Engineer: What surface of the target does this antibody cover?

Analyst: The Fv covers a patch of strands and neighbouring loops on oxalate decarboxylase OxdC, where hydrophobic and charged side chains lie close together. The structures and outcomes here all come from computation, not experiment.

Engineer: The target sequence is: MSQKDEFHNLEDGVGGLLRELAPGLTTRIFAGEQAMLSVVTIAPHASGTLHHHPEEQWGVLLEGTAIRVQGDEEIPVKKGDFWRTPGNVPHTMRAGPEGARVLDIFSPPRPEYRKPGKGFGA

The starting heavy and light chains are: VH: QITLKESGPTLVKPTQTLTLTCSFSGFSLSTPGVLLGWIRQPPGKALEWLALIFGSDFKTHTTSLKTRLTISKDTSKNQVVLTMTNMDPVDTATYYCARQYKGEDMNEYSVDIWGQGTTVTVSS VL: ELVLTQPPSVSAAPGQKVTISCSGSSSILEYHLISWYQQLPGTAPKLLIYDDNNRASGIPDRFSGSKSGTSATLGITGLQTGDEADYYCGTQQLSTAFTVFGGGTELTVL

Folding the sequences together gives this model.
């Protein structure tokens, strides 16, 4: 039981704090002490709002295709690609025709994502 | 009814600072999917974005002019203000306040509302 | 760099159909959606089409958008003298959120 609280699956839709980031972008958020994981589902053609935050972010494309935007770069990404977004670099993402699923990792954890709410936070 | 109205000088001398105000009504900048900013169009030329401001106060500026541009908002007055320093005759254009919008049934922003525009001449 | 290319002008007779093209790189067509704008003489632009092929509110169905292989297309059927205007395609540059516009196409109705 307590062991299971530390074990999760990216595909089963179970656990985490549910949050709508933008129309067509929803996430399940799993907060740890030093890192935070966010499993983002992006509907076909959907995109997030261009935004930034001080926390360093890593992203991994788990399913589908997308274009990753950070700084001045617009980079097509496919399953297995991963990237680092330095703190305060503006970023967003648009899913391709089949949608996308992305694992985001923040360090340190984002305070805004520890509570119920909507959007990407400040 | 959604409206955007530009105000400011129509004649500016080279090196002066241009300040344009967009007064808006019928929507809030905190409405999801709403961005507001400025587009210019030199005589006989294409449209060019200058700056955008987000409801979160995040801002973007066209790279070539970013050191000359400041965009800000006053939500109590429903206004967005553009300041452009060191004006030059090549900056002569019609300046539009414009709204980009992405509704829940849309996949990409589009410029759905435009002000009438104000023509600014920079004369030597 | 995001660049949209349009022909500088097109012309057609009243009642006819005209098409206006908008081309860019293949990555624009795959991950970007095209909007279209009409600018009547002496007026601000007006949104016609968003998300490649959706008409904006109040736009008659004789205006249509499509996207294929190498380009997007605005179609106008039943051409009227009041359609004489400049037409711009646009797409969002995701890194700035700006709509990047094409150079515009002048439509003359003869």
């Amino acid at each position: 039981m307590s062991q299971k609280d530390e074990f999760h699956n990216l595909e089963d839709g179970v656990g985490g704090l549910l949050r709508e980031l933008a129309p067509g972008l929803t996430t399940r958020i799993f907060a740890g002490e030093q890192a935070m994981l966010s499993v983002v589902t992006i509907a076909p053609h959907a995109s997030g709002t261009l935004h930034h935050h001080p926390e360093e972010q890593w992203g991994v494309l788990l399913e589908g295709t997308a274009i990753r935007v950070q700084g001045d770069e617009e980079i097509p990404v496919k399953k297995g690609d991963f990237w680092r977004t330095p703190g305060n670099v503006p970023h967003t993402m648009r899913a391709g025709p089949e949608g996308a699923r992305v694992l985001d990792i923040f360090s340190p954890p984002r305070p805004e994502y520890r509570k119920p709410g909507k959007g990407f936070g400040a | 009814q959604i409206t955007l109205k530009e105000s400011g000088p129509t004649l500016v001398k080279p090196t002066q600072t241009l300040t344009l105000t967009c007064s808006f009504s019928g929507f809030s900048l905190s409405t999801p999917g709403v961005l507001l900013g400025w587009i210019r169009q030199p005589p006989g030329k294409a449209l060019e974005w200058l700056a955008l401001i987000f409801g979160s106060d995040f801002k973007t500026h066209t790279t070539s002019l970013k050191t000359r541009l400041t965009i800000s908002k006053d939500t109590s007055k429903n206004q967005v203000v553009l300041t452009m320093t060191n004006m030059d005759p090549v900056d002569t254009a019609t300046y539009y306040c414009a709204r980009q919008y992405k509704g829940e049934d849309m996949n990409e922003y589009s410029v759905d509302i435009w002000g009438q525009g104000t023509t600014v001449t920079v004369s030597s | 760099e995001l660049v949209l290319t349009q022909p500088p002008s097109v012309s057609a007779a009243p009642g006819q159909k005209v098409t206006i093209s908008c081309s860019g790189s293949s990555s624009i067509l795959e991950y970007h959606l095209i909007s279209w704008y009409q600018q009547l003489p002496g007026t601000a632009p007006k949104l016609l089409i968003y998300d490649d092929n959706n008409r904006a509110s109040g736009i008659p169905d004789r205006f249509s958008g499509s996207k294929s292989g190498t380009s997007a297309t605005l179609g106008i059927t039943g051409l009227q003298t009041g359609d004489e205007a400049d037409y711009y395609c646009g797409t969002q540059q995701l890194s700035t959120a700006f709509t990047v516009f094409g150079g515009g196409t002048e439509l003359t109705v003869l």

Where do they meet?

Analyst: Numbering runs sequentially along each chain, and binder residues are marked heavy or light. The heavy chain mostly meets target loops, around P23, H45 to H52, and P90. The light chain lies across the target strands bearing I67, V69 and E74. Both reach target R94, also on a strand. This design is our first incumbent.

Engineer: What happens with heavy K102→Y and light H32→D?

Analyst: They are predicted to impair binding. Heavy K102, in CDR-H3, hydrogen-bonds to target S47, and light H32, in CDR-L1, to target E74. The variant has no reliable pose, so repulsion between the new aspartate and target E74 is only a possible cause.

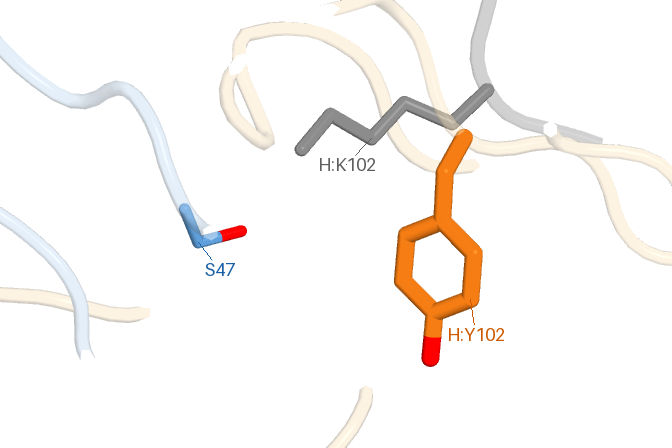
Heavy K102→Y is overlaid on the incumbent's pose near target S47, with the old side chain gray, the new one orange and target residues blue. Throughout, dashed lines are the polar contacts of just the one model drawn; a bond that most other predictions lack is treated as absent in the text.

Engineer: How about heavy F58→W with light S95→I?

Analyst: This pair is also predicted to impair binding. Heavy F58, in CDR-H2, rests against target L50, H52 and P90, while light S95, in CDR-L3, meets target D72. Either larger side chain might crowd its site, but the variant cannot be placed with confidence.

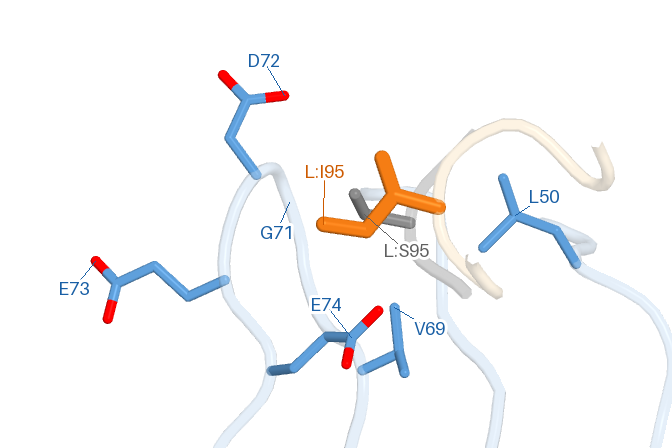
Light S95→I is shown with target V69, D72 and E74.

Engineer: And heavy N107→P with light H32→D?

Analyst: The prediction is impaired binding. Heavy N107, in CDR-H3, touches target H45 and makes a backbone hydrogen bond to target R94. Proline could distort that backbone, but the new pose is uncertain, and the aspartate may contribute.

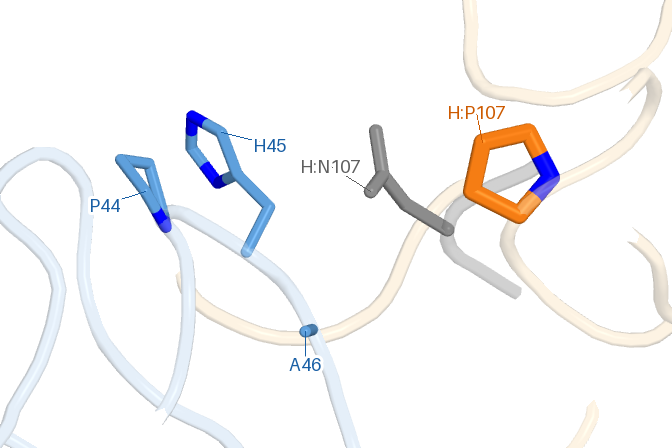
Heavy N107→P is overlaid on the incumbent's pose beside target P44, H45 and A46.

Engineer: What about heavy T60→Y and heavy E108→D?

Analyst: Together they are predicted to impair binding. Heavy T60, in CDR-H2, only grazes target L50, whereas heavy E108, in CDR-H3, forms a salt bridge with target R94. Aspartate may be too short or tyrosine too bulky, and no dependable pose settles it.

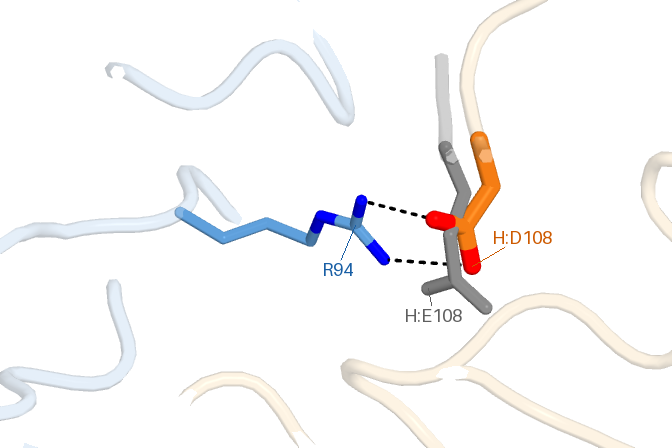
Heavy E108→D is shown with target R94.

Engineer: The next step pairs heavy N107→Y with light I28→L.

Analyst: That is predicted to improve binding, and both changes enter the incumbent. Heavy Y107 keeps the contact with target H45 and the backbone bond to target R94. In CDR-L1, light I28 has no consistent contact, but leucine reaches target I67 and P76. Light L94 also gains packing against target E74, while heavy K102 loses a hydrogen bond to target S47. Added packing plausibly explains the gain, though neither change is tested alone.

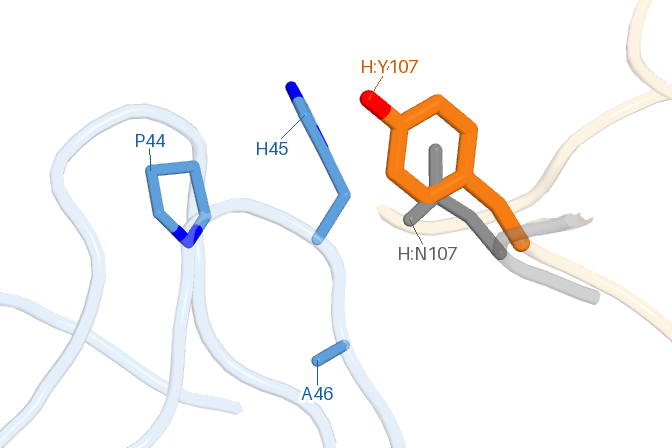
Heavy N107→Y is shown beside target P44, H45 and A46.

Engineer: What does light Y31→R do?

Analyst: It is predicted to impair binding severely. This CDR-L1 tyrosine lies against target A66, I67 and G96 and makes a backbone hydrogen bond to target R94. Arginine yields no trustworthy pose. A flexible, charged side chain probably replaces a ring poorly on this largely nonpolar patch.

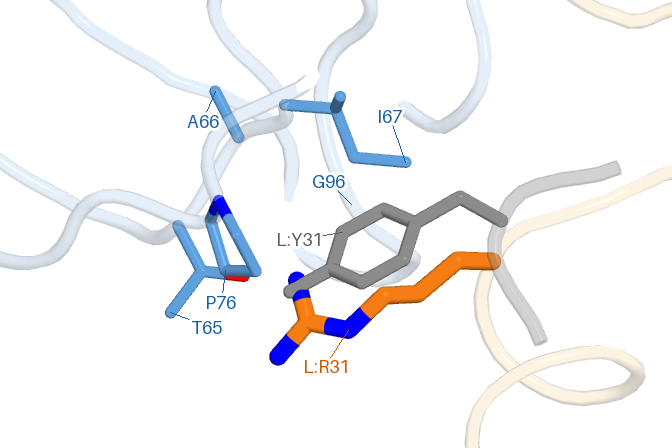
Light Y31→R is shown with target A66, I67 and G96.

Engineer: And heavy F58→R with heavy E108→Y?

Analyst: These are predicted to impair binding greatly. They remove both the ring against target L50, H52 and P90 and the acid paired with target R94. Either loss could matter, and the new contacts cannot be modelled reliably.

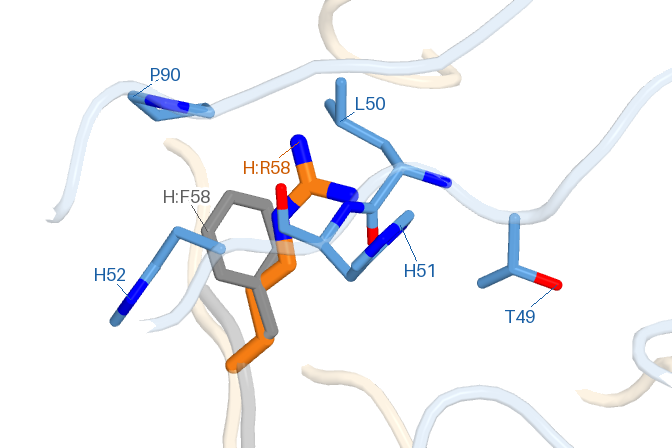
Heavy F58→R is overlaid on the incumbent's pose near target L50, H52 and P90.

Engineer: What comes of light Y31→W and light L33→F?

Analyst: They are predicted to improve binding greatly, and both carry forward. Light W31 keeps the tyrosine's contacts and extends to target T65. Nearby in CDR-L1, light L33 hardly reaches target R94, whereas phenylalanine packs against target H45 and R94. Heavy K102 regains its bond to target S47 and heavy E104 gains contact with target P23, though light L28 leaves target P76. The larger rings seem to cover the surface more fully, but their separate shares are unknown.

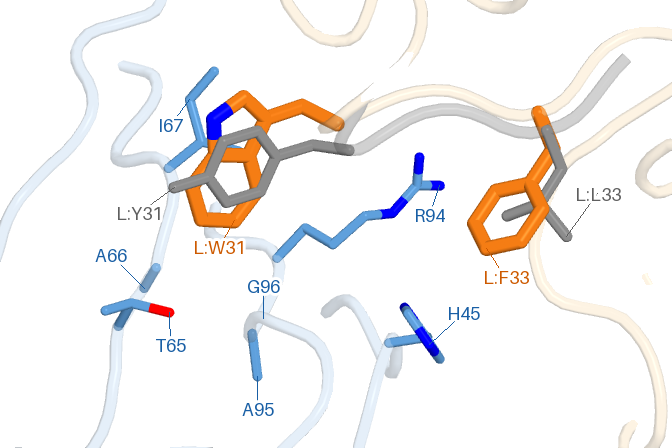
Light Y31→W and light L33→F are shown with target H45, T65, I67 and R94.

Engineer: How does heavy F58→M fare?

Analyst: Predicted binding is essentially unchanged, so the incumbent keeps phenylalanine. Methionine holds the contacts with target L50, H52 and P90 and adds target H51. A flexible hydrophobic side chain can apparently stand in for the ring.

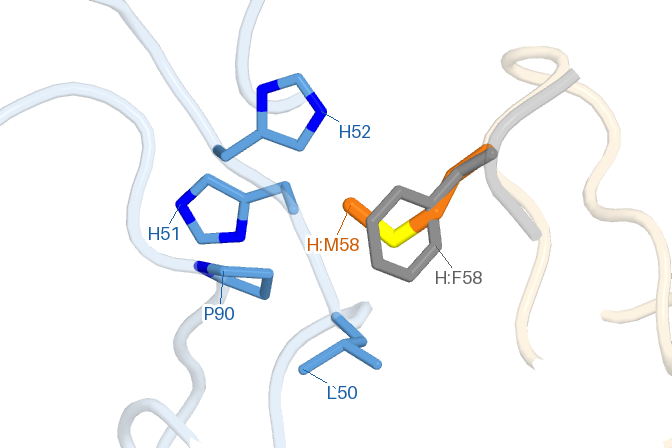
Heavy F58→M is shown with target L50, H51, H52 and P90.

Engineer: What about light H32→Y with light L94→Q?

Analyst: That step is predicted to impair binding. Tyrosine preserves the hydrogen bond to target E74. In CDR-L3, glutamine keeps leucine's contact with target V69 and backbone bond to target E74, but loses its packing against target E74 and R94. Heavy E108 packing and the light W31 backbone bond also disappear from target R94, and heavy K102 loses its bond to target S47 and brings its positive charge near that arginine. New hydrogen bonds from light S95 to target E74 apparently do not compensate.

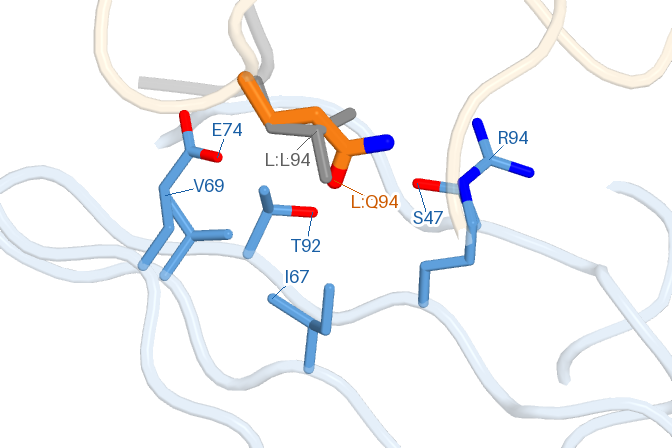
Light L94→Q is shown with target V69, E74 and R94.

Engineer: And light T96→E alone?

Analyst: It is predicted to impair binding. Both residues merely brush target L50 from CDR-L3, so the contacts do not explain the result.

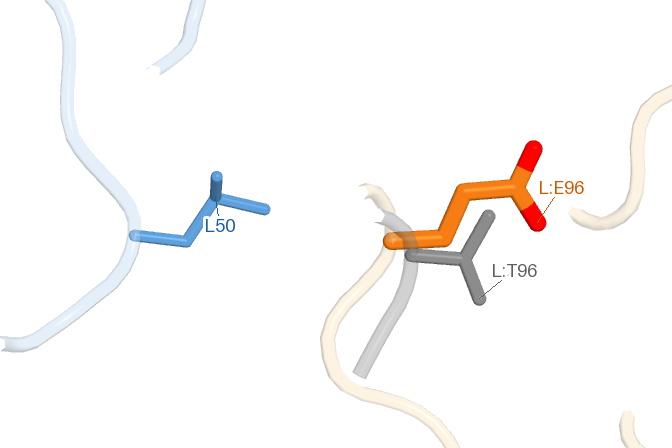
Light T96→E is shown near target L50.

Engineer: What follows from heavy E104→D and light L94→S?

Analyst: The pair is predicted to impair binding sharply. In CDR-H3, aspartate still touches target P23. Serine retains target V69 but gives up the packing against target E74 and R94 and the backbone bond to target E74. Heavy E108 also stops packing against target R94. This points toward the loss of leucine, without isolating it.

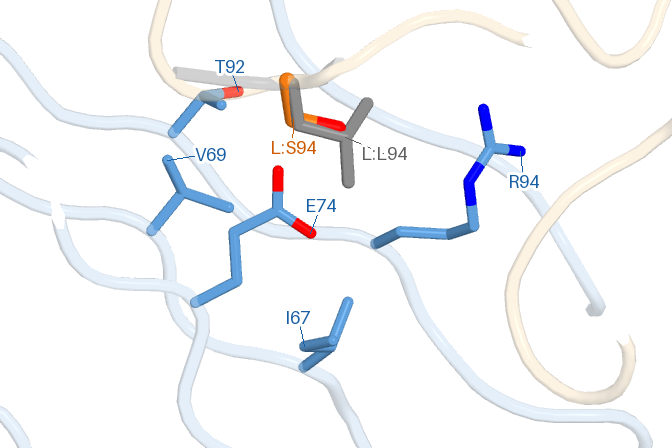
Light L94→S is shown with target V69, E74 and R94.

Engineer: How about light W31→F with light S95→T?

Analyst: Impaired binding is predicted. The smaller ring loses target T65, while threonine adds target V69 and E73 to the D72 contact. Light Q92 gains a hydrogen bond to target R94, but light F33 loses its packing there, and heavy K102 its bond to target S47. Reduced aromatic coverage may outweigh the additions.

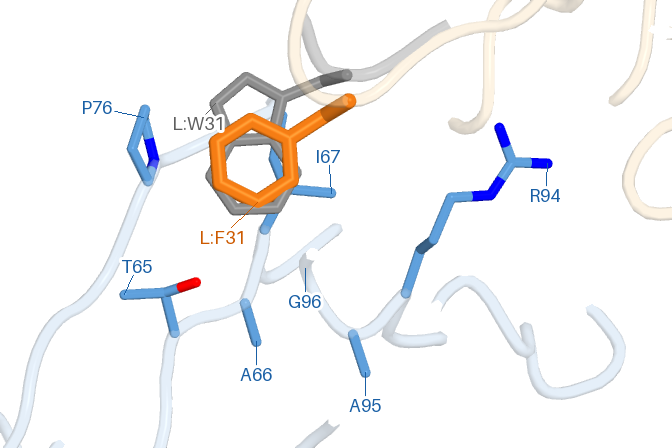
Light W31→F is shown with target T65, A66, I67 and G96.

Engineer: What does light Q92→E do?

Analyst: It is predicted to improve binding and joins the incumbent. This CDR-L3 glutamine scarcely contacts target R94, whereas glutamate forms a salt bridge with it. The side chains are nearly the same size, so charge is the likely reason.

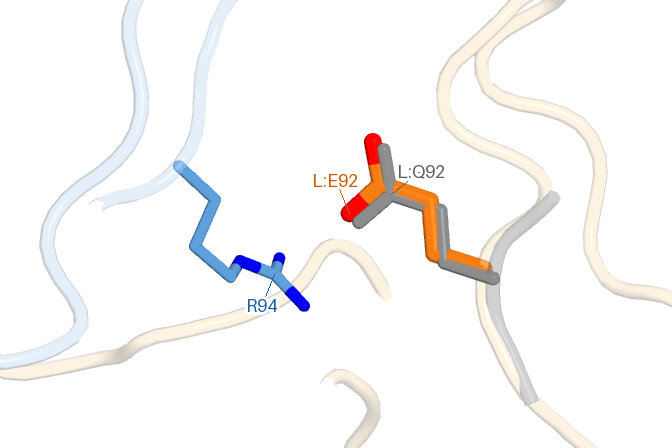
Light Q92→E is shown with target R94.

Engineer: And light L94→I with light S95→W?

Analyst: They are predicted to impair binding. Isoleucine packs against target V69, E74 and R94 but lacks leucine's backbone bond to target E74. Tryptophan touches target E74 as well as D72. Elsewhere, heavy F54 loses target T49, heavy K102 its bond to target S47, and light F33 its packing against target R94. Branching near the backbone or added bulk may shift the fit.

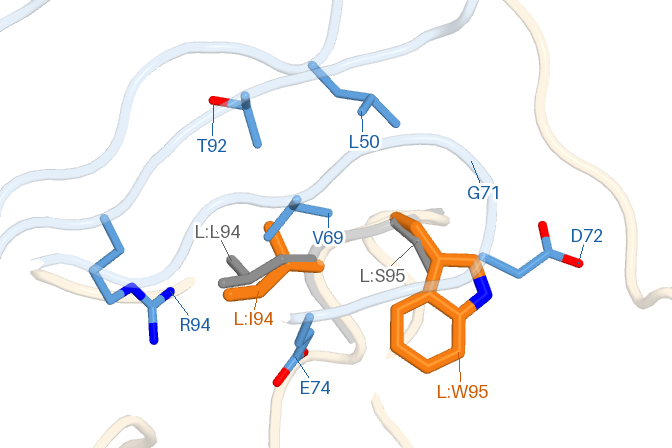
Light L94→I and light S95→W are shown with target V69, D72, E74 and R94.

Engineer: Which design ranks highest overall?

Analyst: The one carrying heavy N107→Y and light I28→L, Y31→W, L33→F and Q92→E. It is predicted to bind far better than the start, with a confidently modelled interface. Its sequence is: VH: QITLKESGPTLVKPTQTLTLTCSFSGFSLSTPGVLLGWIRQPPGKALEWLALIFGSDFKTHTTSLKTRLTISKDTSKNQVVLTMTNMDPVDTATYYCARQYKGEDMYEYSVDIWGQGTTVTVSS VL: ELVLTQPPSVSAAPGQKVTISCSGSSSLLEWHFISWYQQLPGTAPKLLIYDDNNRASGIPDRFSGSKSGTSATLGITGLQTGDEADYYCGTEQLSTAFTVFGGGTELTVL

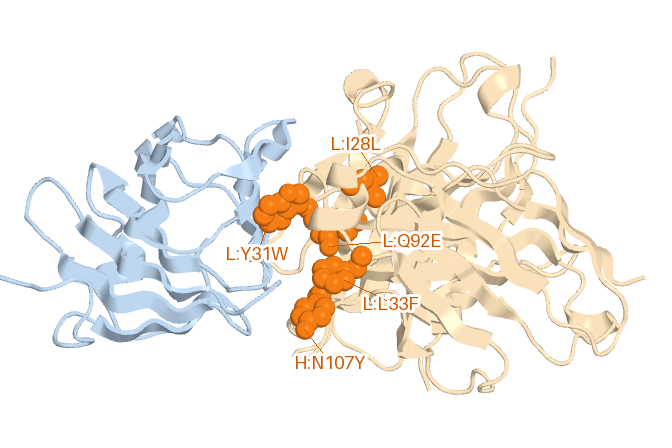
The whole final complex shows the target in pale blue, the binder in pale orange and the side chains that differ from the start as orange spheres.

Engineer: So what does this target want from a binder?

Analyst: The predictions favor surrounding target R94 with glutamates at heavy 108 and light 92, packing from light F33 and L94, and backbone hydrogen bonds from heavy Y107 and light W31. They favor a broad aromatic at light 31 over target T65 to I67 and G96, rings beside target H45, and leucine at light 94 with its backbone bond to target E74. Near target L50, heavy 58 accepts phenylalanine or methionine.

They disfavor arginine at light 31 and glutamate at light 96. With less certainty, because those changes come in pairs, they also argue against replacing heavy E108 or light L94, adding bulk at light 95, or putting aspartate at light 32 beside target E74.